Interviewer: The target is a phosphorylated carbohydrates phosphatase from Acidimicrobiaceae: MVLRAVFFDVDGTMAETEREGHRVAYNAAFKELGYPVSWDVDLYGELLAVMGGKERIRHYWAEHPELKSLDELDVERIHDVKARHFSDLVEKGSIGLRIGVRRLLDELASREVPVSIASTITFEGLDALLRKNLGDNWQDRFQFLGIGDVVPVKKPDPAIYRWLLGQHQVDPLSVVTIEDTRAGLLASVGAGIATLITPSDYSKDQDFSEAACVASSLGDPGQLARWRLASGAEGSGIIDVGFLEKLVSVR

The starting nanobody, numbered sequentially along its chain, is: QVQLVESGGGLVQAGGSLRLSCAASGLTFSLYTMGWFRQAPGKEREFVAAIIYQGYPNYADSVKGRFTISRDNSKNTQYLQMNSLKPEDTAVYYCAATRGVSLTLAEKYDYWGQGTQVTVSS

Structure prediction before any mutation:
Amino acid sequence: MVLRAVFFDVDGTMAETEREGHRVAYNAAFKELGYPVSWDVDLYGELLAVMGGKERIRHYWAEHPELKSLDELDVERIHDVKARHFSDLVEKGSIGLRIGVRRLLDELASREVPVSIASTITFEGLDALLRKNLGDNWQDRFQFLGIGDVVPVKKPDPAIYRWLLGQHQVDPLSVVTIEDTRAGLLASVGAGIATLITPSDYSKDQDFSEAACVASSLGDPGQLARWRLASGAEGSGIIDVGFLEKLVSVR
Amino acid sequence: QVQLVESGGGLVQAGGSLRLSCAASGLTFSLYTMGWFRQAPGKEREFVAAIIYQGYPNYADSVKGRFTISRDNSKNTQYLQMNSLKPEDTAVYYCAATRGVSLTLAEKYDYWGQGTQVTVSS
């Protein structure tokens, strides 16, 4: 197959946003709104098993009946306030792109390969992250944004990747997804897409056996990735467009 | 068949205001990014403002704080409110539409209106 599109996850994949970004933003939102809740590093790591920011709030409250119950307006408010705090953290402290992300995006643009995002991140959070890291015109690098609640069911369900395939009108065999988690891997593979995994801080011990490739990062000159293909072949280097083309050409 | 029709252009004194409208037929705004571009004589078409299909507005730096883009989905019409106009805002203003999320790259827009002249006198 010929490479027709690349789909990117955001959190953990484009940037390490969970531990010191979203977690801190949730805690700031809880404090601002007067909830007696604080998510430490270990607890947040466990909560990441629940995909979606609002779903994570609902799950936590369901496990803690001693807390005053939330209606859906409360969940929406917490999530909105969290999104603002996340944006503020990005603007203050610069959450940077992971190794190789900017280089690969520049190469995909120069090769005119469409790129789209598949994430539960809010537009406000995404805009803050990418505006800071890619500039005010960051949207011109992307064809579609599969973000927020564009589909009702979250990863590991393949709905978001099937939605993107429908928008692009492309064969899943012509696409590569870049993800960092098992839930993202299952969502993408469930849509029939070859999936490259770059494990993040919270995901490094997860099972990635369905991946077409697992790499330490996308790599840059002087900061090479170490990678393993599904065939068992290993190597080091940068994950460039030619590498992605080989992942679809064997299908 | 998609049609985009601009209106509201004209002559205005510097510091004045105009409101441009773009009426769309053959498309549904909630599925499209709607943008405004402008072209002064002898210059390339440049990005002014856009609303992506999720309703988020974006602006060129040269117009931030002076121009406001909005839309009325029930009328399939978008608007560009232009305040504090300057002579350098003089151009033909074009409404454009695309299914993607590209903002500033004119070649990524699939549909274009015929344009409306805006002239700002000093």

Designer: Every structure and outcome here is computed by prediction, not measured in an assay.

Interviewer: What does Thr104Ala do in the binder's CDR3?

Designer: The modelled interface deteriorates. Thr104 hydrogen-bonds to the target's loop residue Asp140 through both backbone and side chain. Alanine has no reliable placement on the target, plausibly because the hydroxyl is gone.

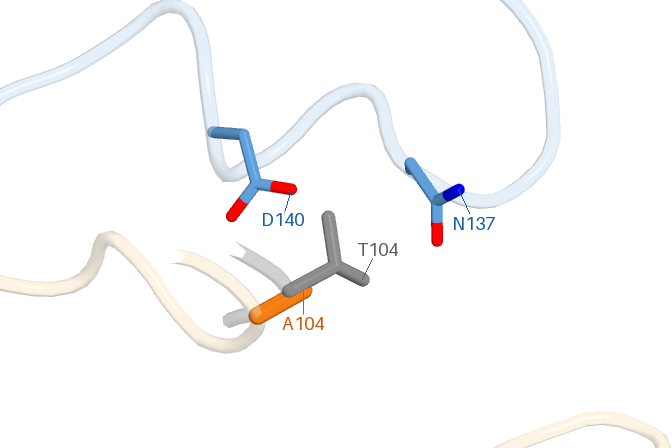
Thr104Ala near Asn137 and Asp140, with the old side chain gray, the new one orange and target residues blue. In every panel, a dashed line is a polar contact in that particular model; the text follows the consensus of the predictions, so the two can differ.

Interviewer: And Leu105Phe, next door?

Designer: Computed binding goes up, making this the incumbent. Both side chains rest against the target's Asp140, and the binder's Asn58 loses its hydrogen bond to target Gln139, so the contacts don't explain the gain.

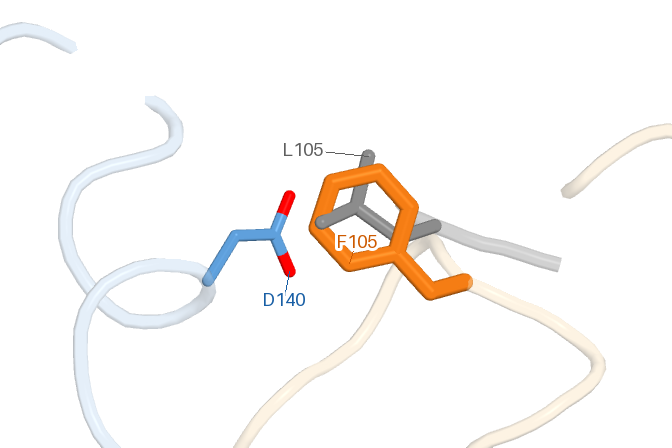
Leu105Phe beside target Asp140.

Interviewer: How about Lys108Arg, further along CDR3?

Designer: It is predicted to be tolerated, without displacing the incumbent. Lysine only grazes the target's Gln143, and arginine finds no lasting partner, suggesting a peripheral position. Asn58 regains its bond to Gln139.

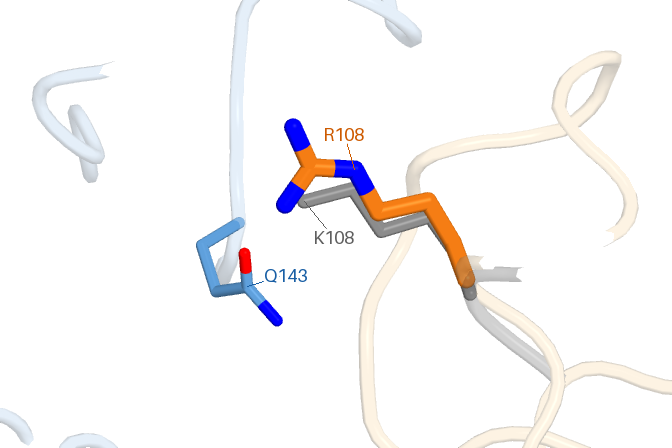
Lys108Arg near target Gln143.

Interviewer: What about Asn58Lys in CDR2, with Leu103Thr and Phe105Leu?

Designer: The modelled interface improves, and all three carry forward. Asn58 hardly reaches the target's Arg131 and Asp136, whereas the longer lysine hydrogen-bonds to the Asp136 backbone and Asn137. Thr103 gives up leucine's packing on target Gln139, keeps the backbone bond to Asp140 and adds a side-chain bond there. The restored Leu105 still lies against Asp140, and the binder's Arg99 gains a backbone bond to target Gln143. Polar groups plausibly suit this polar loop, but no single edit can take the credit.

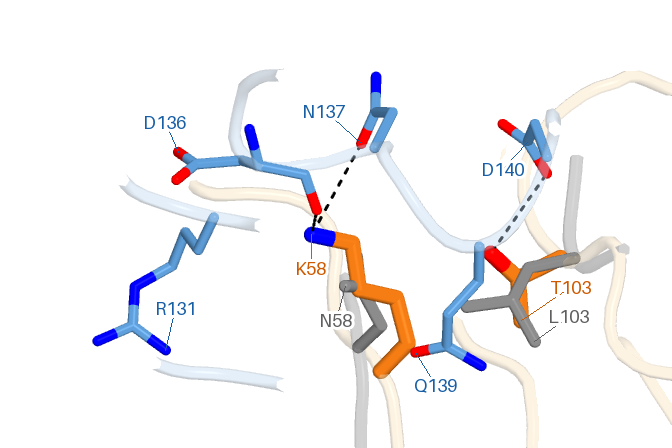
Leu103Thr and Asn58Lys with target Arg131, Asp136, Asn137, Gln139 and Asp140.

Interviewer: Suppose CDR3 takes Gly100Ser, Ser102Pro and Leu105Met.

Designer: Computed binding goes down sharply. In the incumbent, Gly100 skims the target's Gln143 and Phe144, Ser102 hydrogen-bonds to Asp140, and Leu105 leans on it. This candidate has no dependable pose. Proline removes a hydroxyl and constrains the backbone, but the edits aren't separated here.

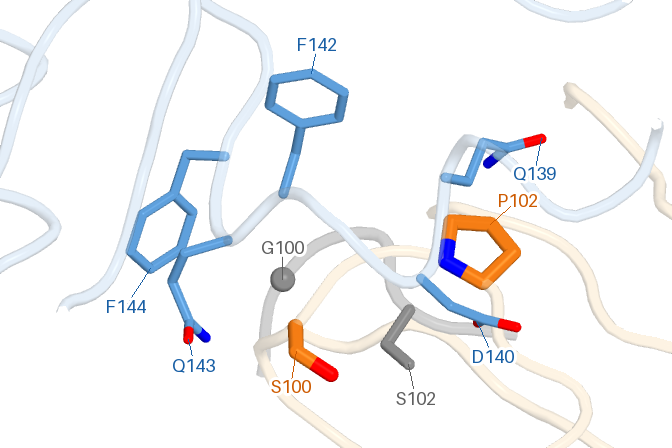
Ser102Pro and Gly100Ser overlaid on the incumbent's pose, near target Gln139, Asp140, Phe142, Gln143 and Phe144.

Interviewer: And Ser102His alone?

Designer: The modelled interface holds level, so serine stays. Histidine replaces serine's bond to target Asp140 with bonds to the Asp140 and Phe142 backbones, and nestles against both residues and Gln143. The binder's Val101 loses its backbone bond to target Gln139, perhaps offsetting those gains.

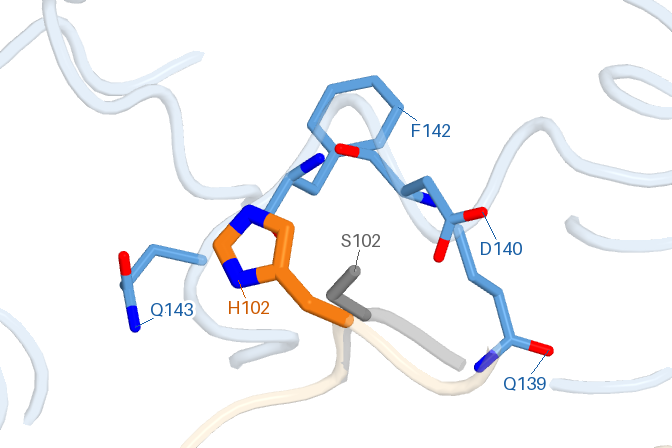
Ser102His with target Gln139, Asp140, Phe142 and Gln143.

Interviewer: What happens with Ile52Val in CDR2?

Designer: It is predicted to be severely damaging. Ile52 sits against Phe123 on a target helix, and with valine the docking becomes uncertain. Losing just one carbon may leave that hydrophobic contact too loose.

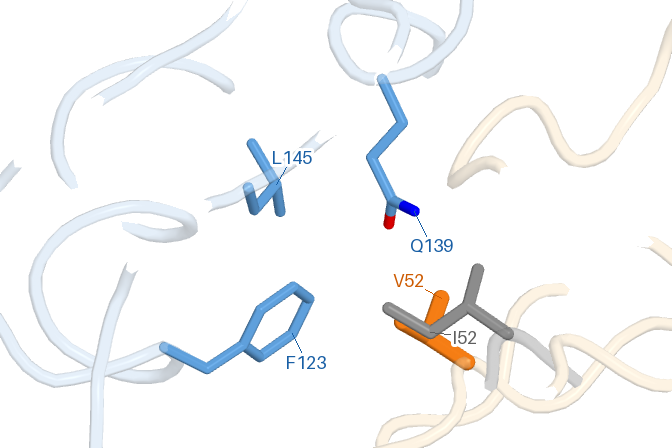
Ile52Val near target Phe123, Gln139 and Leu145.

Interviewer: Take Tyr56Thr in CDR2, plus Arg99Lys and Thr103Ile.

Designer: Together they are expected to hurt badly. Tyr56 covers the target's Phe123, Arg99 bonds to Gln143 and the Gln167 backbone, and Thr103 bonds to Asp140. No credible pose survives. An aromatic ring, a guanidinium and a hydroxyl all go, and any could matter.

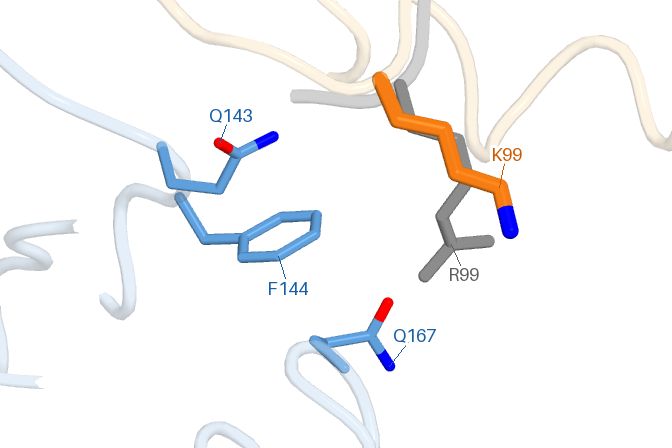
Arg99Lys overlaid on the incumbent's pose, near target Gln143, Phe144 and Gln167.

Interviewer: What about Tyr53Phe and Tyr56Phe in CDR2, with Thr103Met?

Designer: The modelled interface deteriorates greatly, leaving no trustworthy placement. The incumbent's Tyr53 lies against target Phe144 and Trp163 and hydrogen-bonds to the backbone of Leu145, in a strand. Phenylalanine keeps the ring but cannot make that bond. Tyr56, by Phe123, and Thr103, by Asp140, also lose hydroxyls, so the blame is unclear.

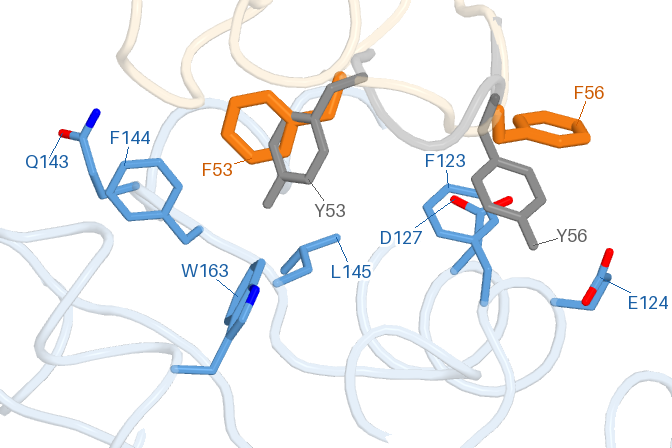
Tyr53Phe and Tyr56Phe overlaid on the incumbent's pose, with target Phe123, Glu124, Asp127, Gln143, Phe144, Leu145 and Trp163.

Interviewer: How do Ile52Val, Lys58Leu and Val101Gly fare together?

Designer: Computed binding drops steeply, and the pose is unresolved. Leucine cannot make Lys58's bonds to target Asp136 and Asn137, and glycine removes Val101's packing against Phe142 and Leu145. Ile52Val is already damaging alone, so this says little about the others.

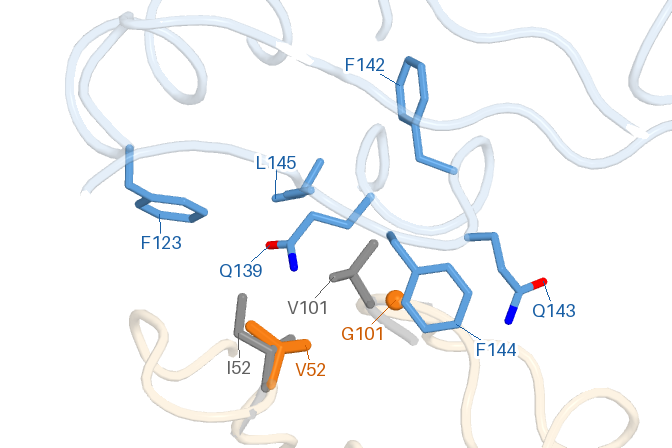
Val101Gly and Ile52Val overlaid on the incumbent's pose, with target Phe123, Gln139, Phe142, Gln143, Phe144 and Leu145.

Interviewer: And Val101Gly by itself?

Designer: That is predicted to be very damaging too. Besides its hydrophobic packing, Val101 uses its backbone to bond to target Gln139 and the Gln143 backbone. Glycine could still form those bonds, yet no settled pose emerges. The side chain probably both fills space and steadies the loop.

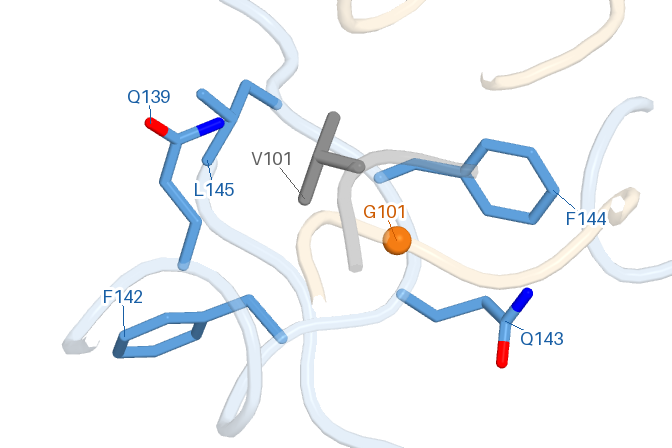
Val101Gly overlaid on the incumbent's pose, near target Gln139, Phe142, Gln143, Phe144 and Leu145.

Interviewer: What does Thr104Val do?

Designer: It is expected to hurt considerably. Valine has nearly threonine's shape but no hydroxyl for the target's Asp140, and it gives no reliable docking. Together with the alanine result, this points to the hydrogen bond as what matters.

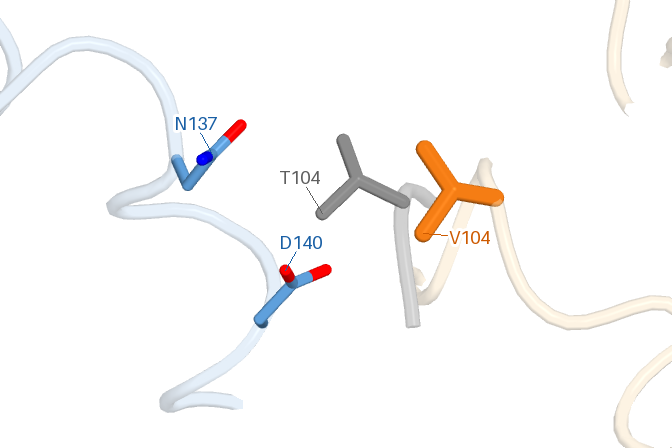
Thr104Val near target Asn137 and Asp140.

Interviewer: Consider Tyr56Ile, Arg99Leu and Leu105Ser.

Designer: Computed binding falls a long way, with no convincing pose. The edits remove the ring against target Phe123, the side chain bonding to Gln167 and the bulk against Asp140. Their effects can't be separated here.

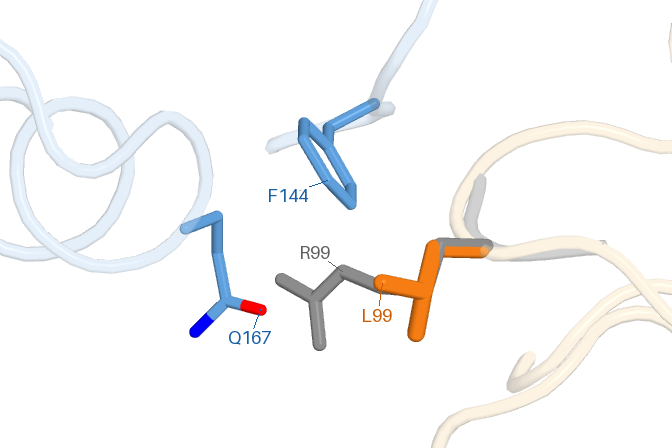
Arg99Leu overlaid on the incumbent's pose, near target Phe144 and Gln167.

Interviewer: Then Arg99Leu on its own?

Designer: The modelled interface deteriorates drastically. Arg99 bonds through its backbone to target Gln143 and through its side chain to the backbone of Gln167, in a helix. Leucine leaves the placement uncertain, probably because it lacks arginine's reach and hydrogen-bond donors.

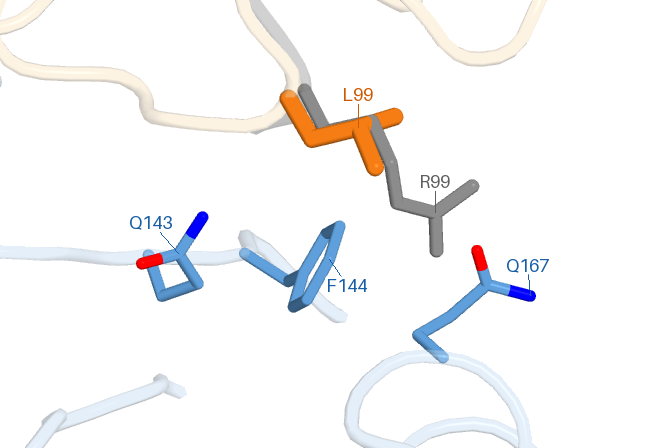
Arg99Leu overlaid on the incumbent's pose, with target Gln143, Phe144 and Gln167.

Interviewer: How about Gly100Asn?

Designer: It is predicted to be tolerated, and the incumbent stands. Asparagine presses against the target's Gln143, which glycine only brushes. Val101 also gains packing there, while Arg99 loses its backbone bond to it, apparently an even trade.

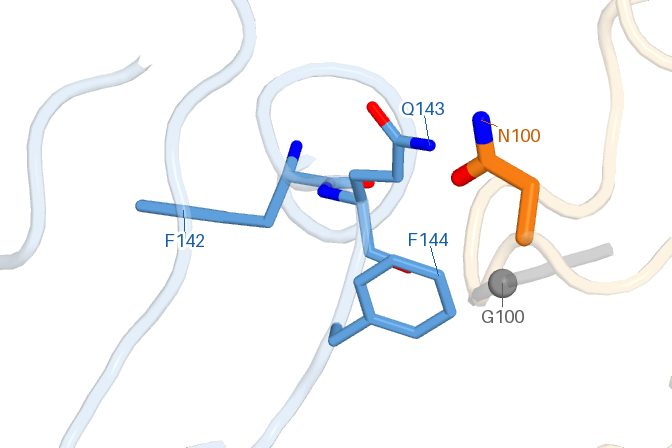
Gly100Asn near target Phe142, Gln143 and Phe144.

Interviewer: And Thr103Lys?

Designer: Computed binding goes down heavily. Thr103's bonds to target Asp140 give way to an undetermined pose, although a positive charge might seem to suit aspartate. The starting leucine docks without a hydroxyl, so lysine's length or charge may be the trouble.

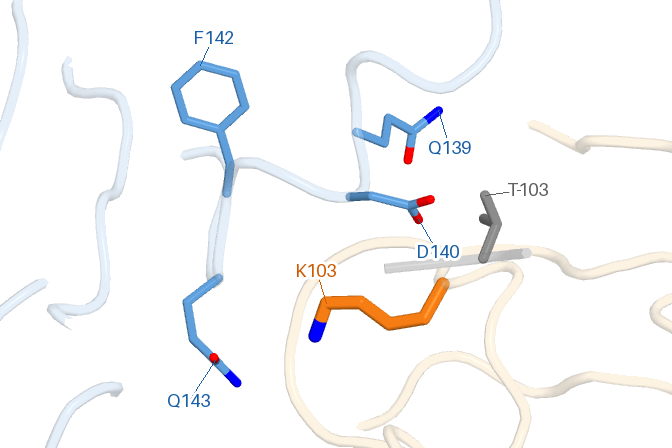
Thr103Lys near target Gln139, Asp140, Phe142 and Gln143.

Interviewer: What does Gly100Ser do alone?

Designer: It is predicted to be advantageous and becomes the incumbent. Glycine skims the target's Gln143 and Phe144, serine skims Phe142 and Gln143, and Arg99 loses its backbone bond to Gln143. These contacts don't account for the gain. The earlier loss with this edit probably comes from Ser102Pro, Leu105Met or the combination.

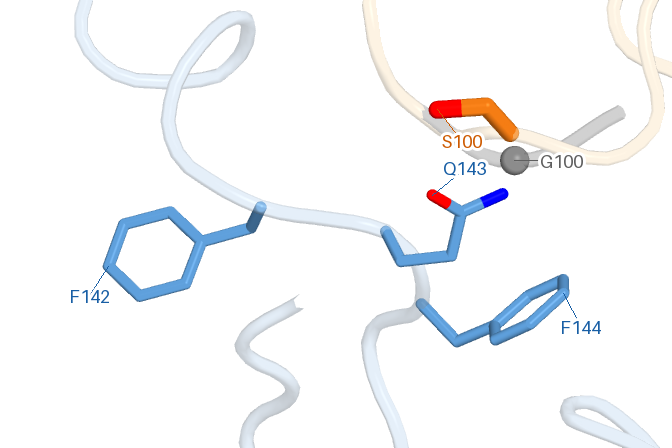
Gly100Ser near target Phe142, Gln143 and Phe144.

Interviewer: Which design is best overall?

Designer: This one, carrying Asn58Lys, Gly100Ser and Leu103Thr. Its computed binding is far above the start's, with moderate confidence in the modelled interface. Its sequence is: QVQLVESGGGLVQAGGSLRLSCAASGLTFSLYTMGWFRQAPGKEREFVAAIIYQGYPKYADSVKGRFTISRDNSKNTQYLQMNSLKPEDTAVYYCAATRSVSTTLAEKYDYWGQGTQVTVSS

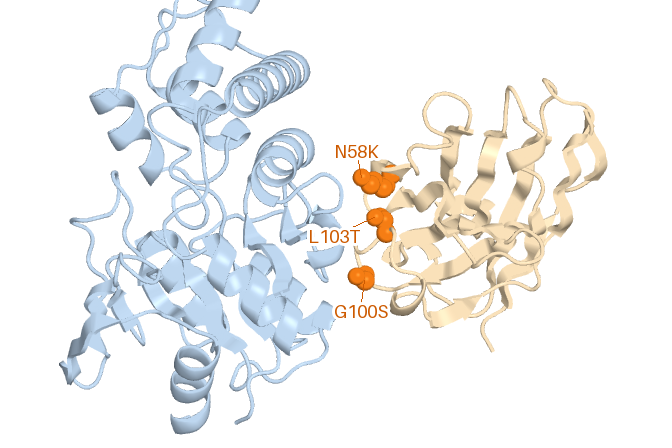
The final complex, with the target pale blue, the binder pale orange and side chains that differ from the start as orange spheres.

Interviewer: What does this target want from a binder?

Designer: The predictions favor hydrophobic packing flanked by hydrogen bonds. The binder's Ile52 and Tyr56 cover the target's Phe123, while Val101 fits against Phe142, Phe144 and Leu145. Thr104 supplies a hydroxyl to Asp140, supported by Ser102, Thr103 and Leu105, and the long, polar Arg99 reaches Gln167. Tyr53 and Gln54 bond to the Leu145 backbone, and Lys58 to Asp136 and Asn137, though their individual contributions, like Tyr56's, aren't isolated.

There is some freedom at binder positions 100, where serine is preferred, and 102, 105 and 108. The predictions argue against shrinking Ile52 or Val101, removing Thr104's hydroxyl, or placing leucine at 99 or lysine at 103.